Biochemist: What surface does this minibinder cover? The target is immunity protein 35 of a polymorphic toxin system from Actinomadura.

Target sequence: MIELPHSGLSVPHTDLHVISLREAMHSYGVSFTAVLAVGQRVVGVAENDGRGGPTIFQPGAGNVFTWRDMEAFAAQCRHGGEPVDVGGLLDCLVDEYDLARRLATAAELGRTLIRAVVMDRYPTNVVEVDPPATDAQRAALIAHLADVPVPDGARWEIWDGHRWSPLTSQTP

Starting binder, 66 residues: GIPFSRFLVRYLLFKLDPELKAKVPKGEIKTVDVSVSFGGKEKYFRMIVYHTEDGDPLLIDIEQLN

Co-folded model of the target and the binder:
Amino acid sequence: MIELPHSGLSVPHTDLHVISLREAMHSYGVSFTAVLAVGQRVVGVAENDGRGGPTIFQPGAGNVFTWRDMEAFAAQCRHGGEPVDVGGLLDCLVDEYDLARRLATAAELGRTLIRAVVMDRYPTNVVEVDPPATDAQRAALIAHLADVPVPDGARWEIWDGHRWSPLTSQTP
Amino acid sequence: GIPFSRFLVRYLLFKLDPELKAKVPKGEIKTVDVSVSFGGKEKYFRMIVYHTEDGDPLLIDIEQLN
Repeated sequence: MIELPHSGLSVPHTDLHVISLREAMHSYGVSFTAVLAVGQRVVGVAENDGRGGPTIFQPGAGNVFTWRDMEAFAAQCRHGGEPVDVGGLLDCLVDEYDLARRLATAAELGRTLIRAVVMDRYPTNVVEVDPPATDAQRAALIAHLADVPVPDGARWEIWDGHRWSPLTSQTP
Repeated sequence: GIPFSRFLVRYLLFKLDPELKAKVPKGEIKTVDVSVSFGGKEKYFRMIVYHTEDGDPLLIDIEQLN
């Protein structure tokens, strides 16, 4: 089992993944379409109409990766140690692609991301920052977090190039 | 206002009381206000939900009230 670094989804392999993501904002929510591939082959799309329902898989032509194959893959996955259905699997794969893409863009400018997470795994805001090089810079960044609009109780994490780690003190 | 993103909308859906989701009769529209505290200030989001014949909630609108 492999844990994906951004979503925290536990997968048997990484061949199934998102290769592109389009979002649209509406008065009622956010819709999206993500192109799915297994290895180098497109197998279909993940779609969410932004209406509060689950993300669905729409298989491509040729029966290369069927709905049954997607269900079987999801059955092998865990998120926070809990089972996921196809909708939950696809949401995690979309988050994995989205955050990886945002980090790659930030890294081109010598920057990283911080994220506010709720329920220990769900980002609610993602912000590009200069990485703090000193304790004073870290303290200044933490002080600025009070101005960022995130739900109360969210925990801030920072990407160090390899993993997300707590930005604020969490010493047990 | 607070910008709507995929992340924020997902959080608002988590905040919806599951009992309220289940109590809307099929074919009816229900208005549900969800409160979320941001930096000690409560923000209210009005969610308008329609239950289809299949019983699934369908978001019709989300509006930040303050």

Structural biologist: The binder's helix lies across an acidic patch, target E23, D95 and D98, and a largely nonpolar patch between V118 and V126. Its strands meet target loops around Y28, R51 and P149 to D152. All structures and binding effects here come from computation, not measurement. Each trial is compared with the parent sequence, the best design so far.

Biochemist: Binder R6, in the helix, forms salt bridges with that acidic patch and rests on target F32. Does R6K give the target a stronger partner?

Structural biologist: No, a weaker one is predicted, with no reliable pose. Lysine keeps the charge, so arginine's reach and branched hydrogen-bonding group probably matter.

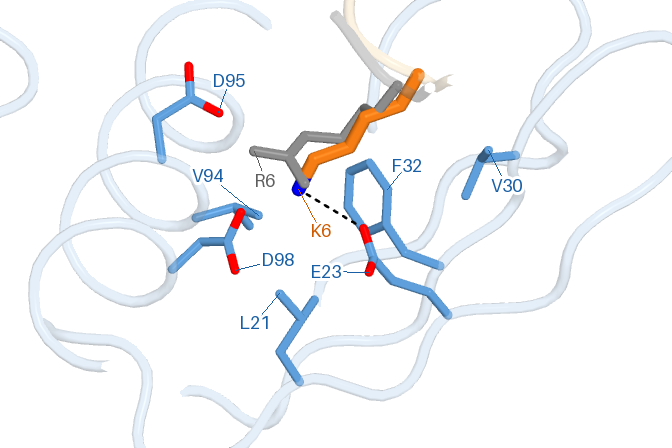
R6K, with the old side chain gray, the new one orange, and target residues including E23, D95 and D98 blue. The close-ups each come from a single predicted structure, whose polar contacts are dashed; some don't hold up in repeat predictions, and the text doesn't count them.

Biochemist: Binder I60, in the third strand, only grazes target Y28 and R51. In which direction does I60D push binding?

Structural biologist: Sharply upward in the prediction, so it joins the parent sequence. D60 forms a salt bridge with target R51, probably putting an underused position to work. Elsewhere, binder G39 and D61 gain hydrogen bonds while some packing is lost.

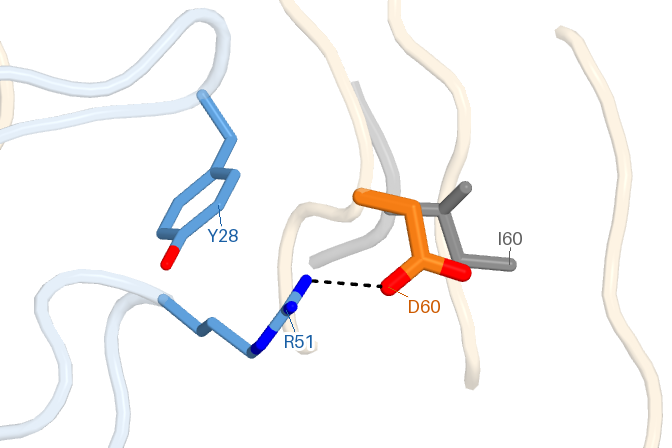
I60D beside target Y28 and R51.

Biochemist: In the binder's helix, L13 brushes target R51 and G52, and F14 lies against target M119. How does L13D with F14M fare?

Structural biologist: It is predicted to fare far worse. No dependable pose emerges, so contacts cannot explain the drop, and neither swap can be blamed alone.

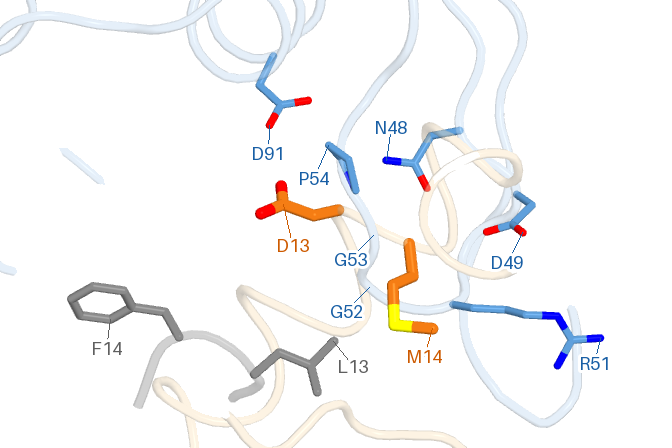
L13D and F14M laid onto the parent's pose, with target residues including D49, R51 and G52.

Biochemist: Binder D60 now pairs with target R51. Could D60T cost some grip?

Structural biologist: Yes, the modelled grip loosens. Threonine merely skims target S27, Y28 and R51. Neither it nor isoleucine can form the salt bridge, which suggests that negative charge is what helps here.

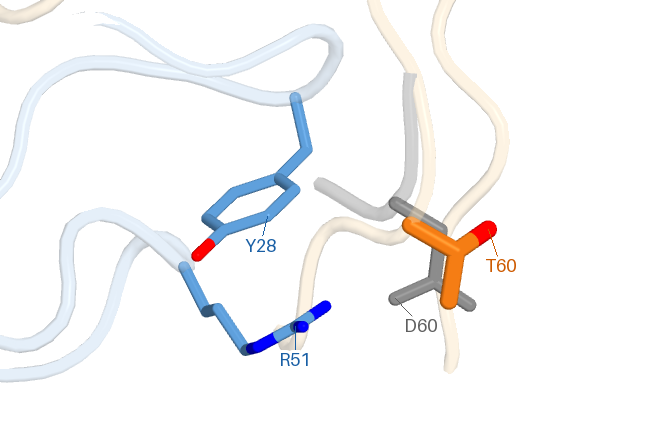
D60T near target Y28 and R51.

Biochemist: Binder L59, in the third strand, has backbone hydrogen bonds with target R51. Does L59Q make a stronger partner?

Structural biologist: No, a far weaker one is expected, and its placement is uncertain. Glutamine could make the same backbone bonds, so perhaps leucine's nonpolar side chain holds the strand in position.

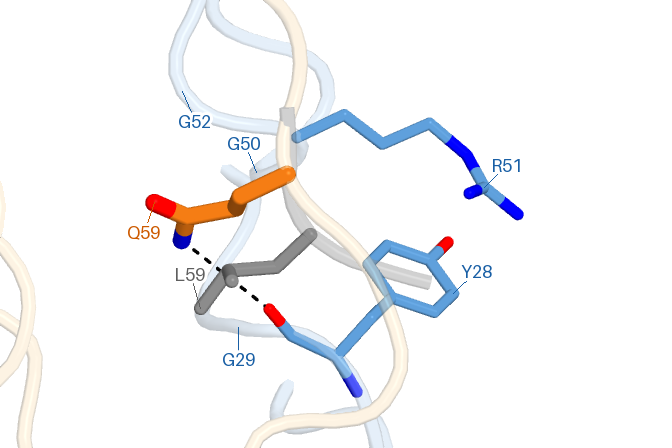
L59Q with target Y28, R51 and G52.

Biochemist: Further along that strand, binder I62 leans on target Y28. Which way does I62E move binding?

Structural biologist: Steeply downward in the prediction, leaving no trustworthy pose. A carboxylate is costly to strip of water and probably suits the aromatic ring poorly.

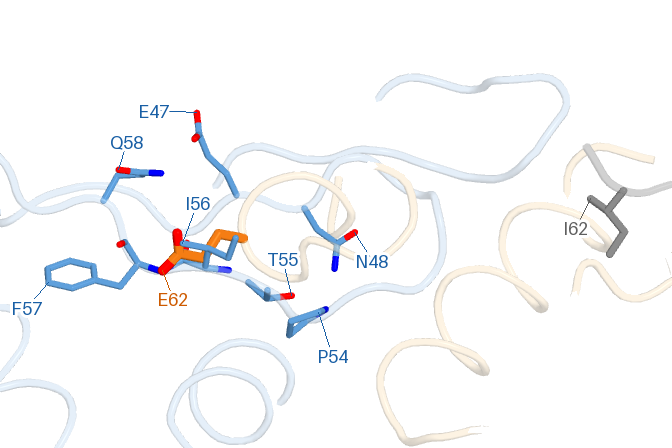
I62E laid onto the parent's pose, with target residues including E47, T55 and F57.

Biochemist: Binder R10 reaches from the helix to form a salt bridge with target D95. How does R10H compare with the parent sequence?

Structural biologist: It fares far worse computationally, with no convincing pose. Histidine is shorter and mostly uncharged at neutral pH, so it probably cannot sustain the bridge.

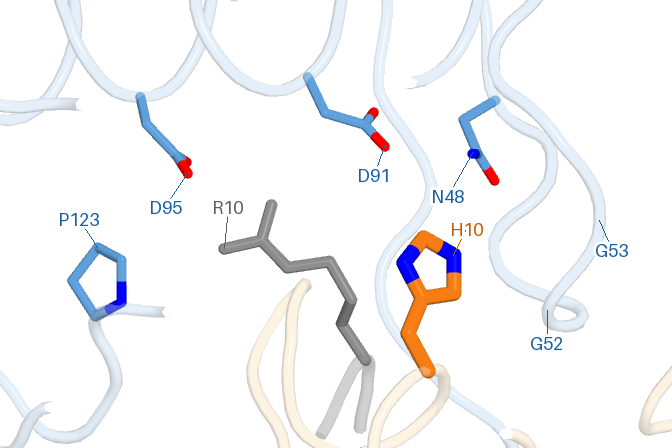
R10H with target D91, D95 and P123.

Biochemist: Binder I2, in a loop, touches target P149. Could I2M loosen the hold?

Structural biologist: No, the predicted grip stays about as before, and the parent sequence keeps I2. Methionine finds no lasting target contact, suggesting that this packing contributes little.

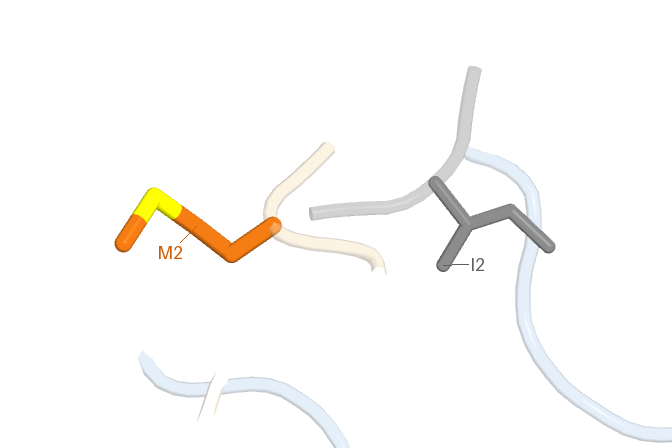
I2M, with the old binder laid onto the new pose and no target residue close enough to draw.

Biochemist: Binder G39, in a loop, hydrogen-bonds through its backbone to target V150 and D152. Binder Y50, in the second strand, has no regular target contact. Does G39N with Y50E give a stronger partner?

Structural biologist: Yes, a stronger one is predicted, and both swaps carry forward. N39 keeps those bonds and adds one to the backbone of target V150, while E50 forms a salt bridge with target R51. Either or both could explain the gain.

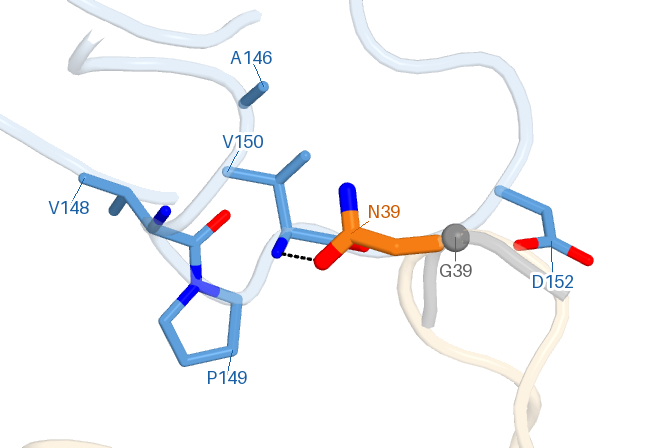
G39N beside target P149, V150 and D152.

Biochemist: Binder R10 still pairs with target D95. Where does R10I push binding?

Structural biologist: Far downward, by the prediction. I10 has no stable target contact, and binder F7 and Y11 lose packing, although binder F4 gains some against target G29. Together with R10H, this suggests that a long, positive side chain anchors the helix.

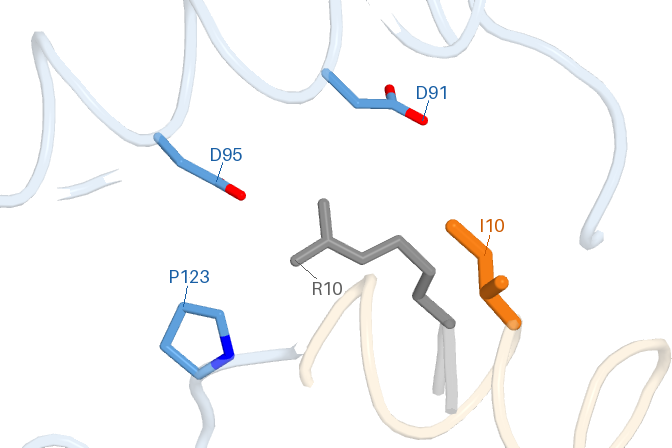
R10I with target D91, D95 and P123.

Biochemist: Binder F38, in the first strand, sits against target P149, V150 and P151. How does F38H fare?

Structural biologist: Far worse in the model, and no pose is reliable. This proline-rich loop probably prefers phenylalanine's nonpolar face to a smaller, more polar ring.

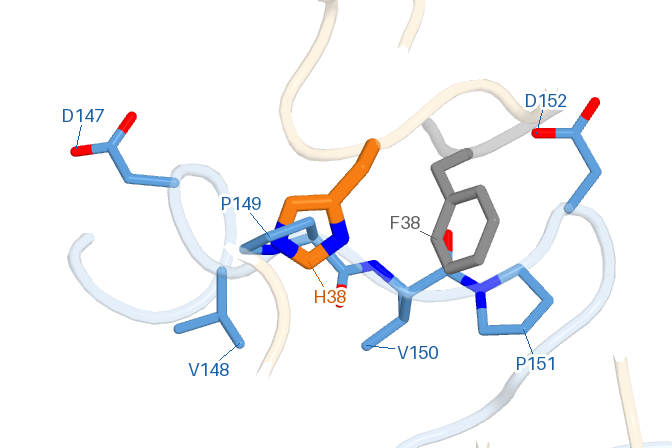
F38H laid onto the parent's pose, with target D147 through D152.

Biochemist: Binder F14 meets target M119, and binder I62 meets target Y28. Could F14L with I62E cost grip?

Structural biologist: Yes, the predicted grip loosens greatly. L14 settles against target Y122, E62 has no steady partner, and binder D60 loses its salt bridge. I62E already did badly alone, so the effect of F14L remains unknown.

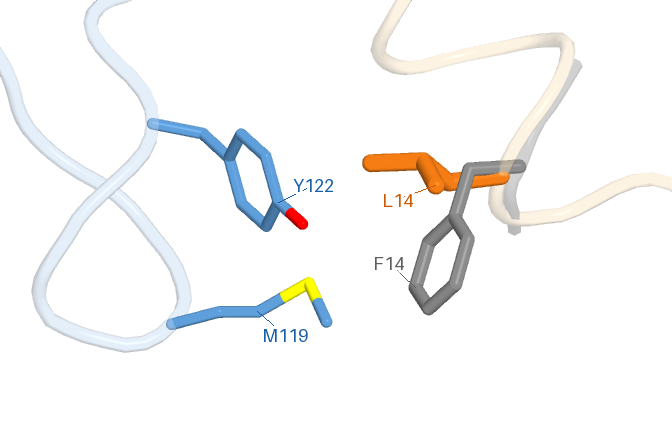
F14L near target M119 and Y122.

Biochemist: Binder R6 bridges the acidic patch and now rests on target V30 as well as F32. Does R6H make a stronger partner?

Structural biologist: No, a much weaker one is predicted. Histidine only brushes target E23, V30 and D95, and the salt bridges vanish. Since lysine also fell short, the site seems to need arginine's shape as well as its charge.

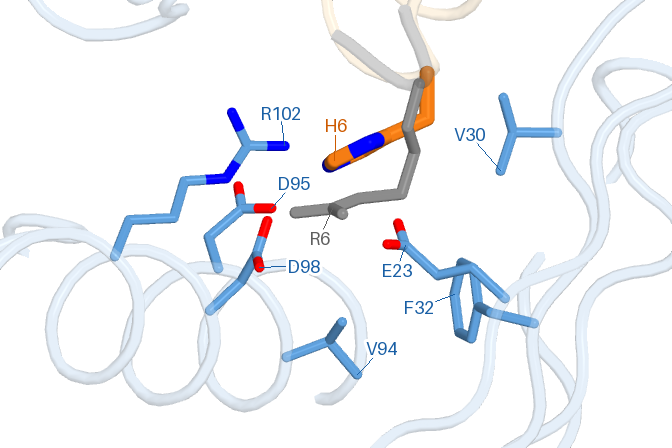
R6H among target E23, V30, D95 and D98.

Biochemist: Binder D61, in the third strand, hydrogen-bonds to target S27. In which direction does D61I send binding?

Structural biologist: Downward, as computed. Isoleucine just grazes target Y28, and its side chain cannot hydrogen-bond, which probably accounts for the loss.

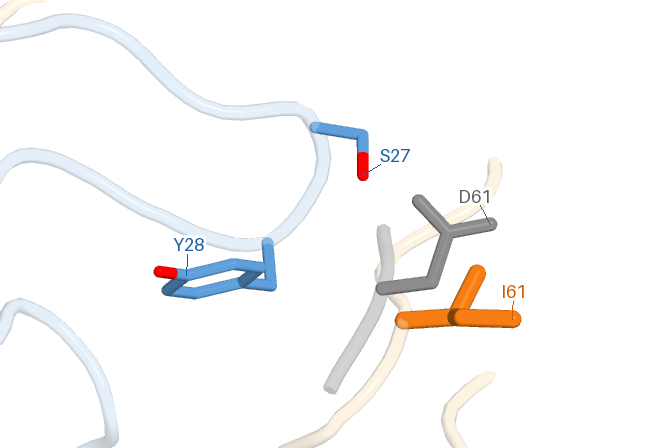
D61I beside target S27 and Y28.

Biochemist: Binder S5, just before the helix, skims target V30 and T124, while binder F14 rests on target M119. How does S5K with F14Y fare?

Structural biologist: It is expected to fare far worse. K5 lightly touches target V30 and V126, and Y14 still meets M119. Binder I2 loses its packing and N39 gains a hydrogen bond. These shifts neither explain the drop nor single out one swap.

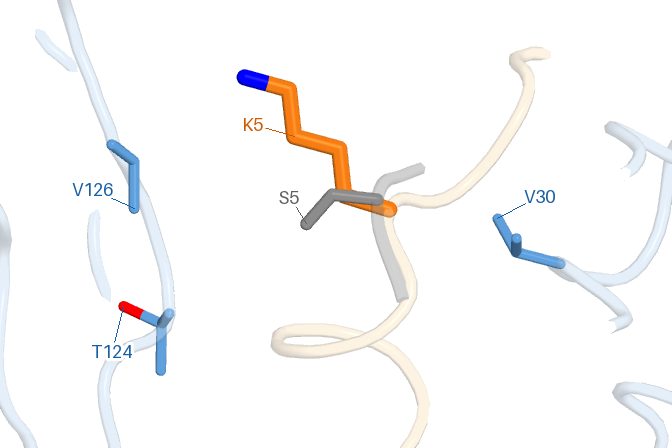
S5K near target V30, T124 and V126.

Biochemist: Binder N39 hydrogen-bonds to target V150 and D152. Could N39F weaken the grip?

Structural biologist: Yes, the modelled grip loosens greatly. F39 keeps the backbone bonds and lies against target A146 and D147, but the side-chain bond to V150 goes, and binder I2 and F38 come off target P149. A bulky ring may unsettle a loop that accommodates glycine or asparagine.

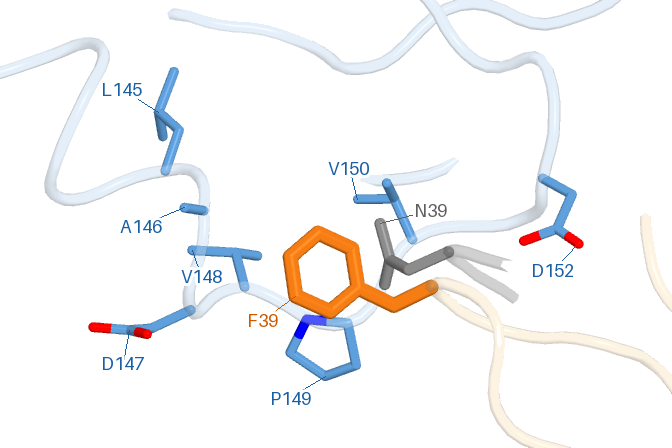
N39F with target A146, D147, P149 and V150.

Biochemist: Binder L13 currently nestles against target G52. Does L13M give the target a stronger partner?

Structural biologist: Yes, a stronger one is predicted, and the swap is kept. M13 also meets G52, while binder R6 loses its contact with target V30. The contacts do not explain the gain, though flexible methionine may fit the glycine's exposed backbone better.

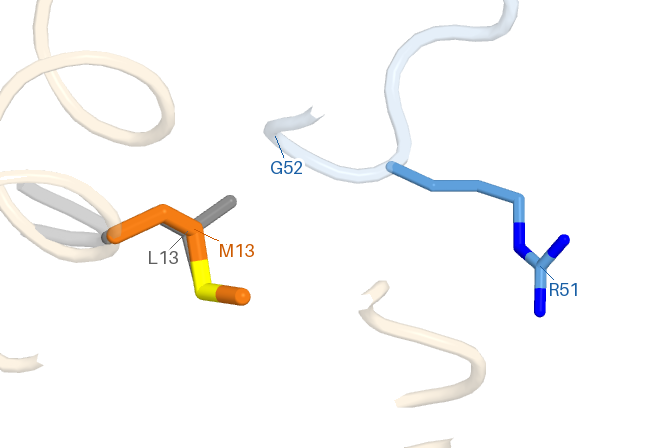
L13M beside target R51 and G52.

Biochemist: Which design is best overall?

Structural biologist: The one carrying I60D, G39N, Y50E and L13M. It is predicted to bind far better than the start, with a confidently modelled interface.

Its sequence: GIPFSRFLVRYLMFKLDPELKAKVPKGEIKTVDVSVSFNGKEKYFRMIVEHTEDGDPLLDDIEQLN

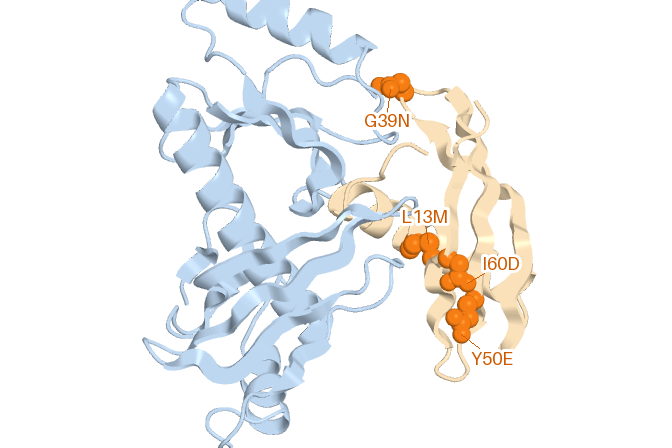
The final complex, with the target pale blue, the binder pale orange, and side chains that differ from the start as orange spheres.

Biochemist: What does this target want from a binder?

Structural biologist: The predictions favor arginines at binder positions 6 and 10 facing the acidic patch, and aspartate at 60 facing target R51. Glutamate at 50 and asparagine at 39 are favored as a pair, and aspartate beats isoleucine at 61. Nonpolar side chains suit the packing sites: binder F38 on the proline-rich loop, L59 and I62 by target Y28, and M13 on target G52. Binder F7, Y11 and F14 cover the nonpolar patch, though no trial isolates their contributions.

The predictions argue against shortening either arginine, even with its charge kept at 6, against polar replacements at 38, 59 or 62, and against a bulky ring at 39.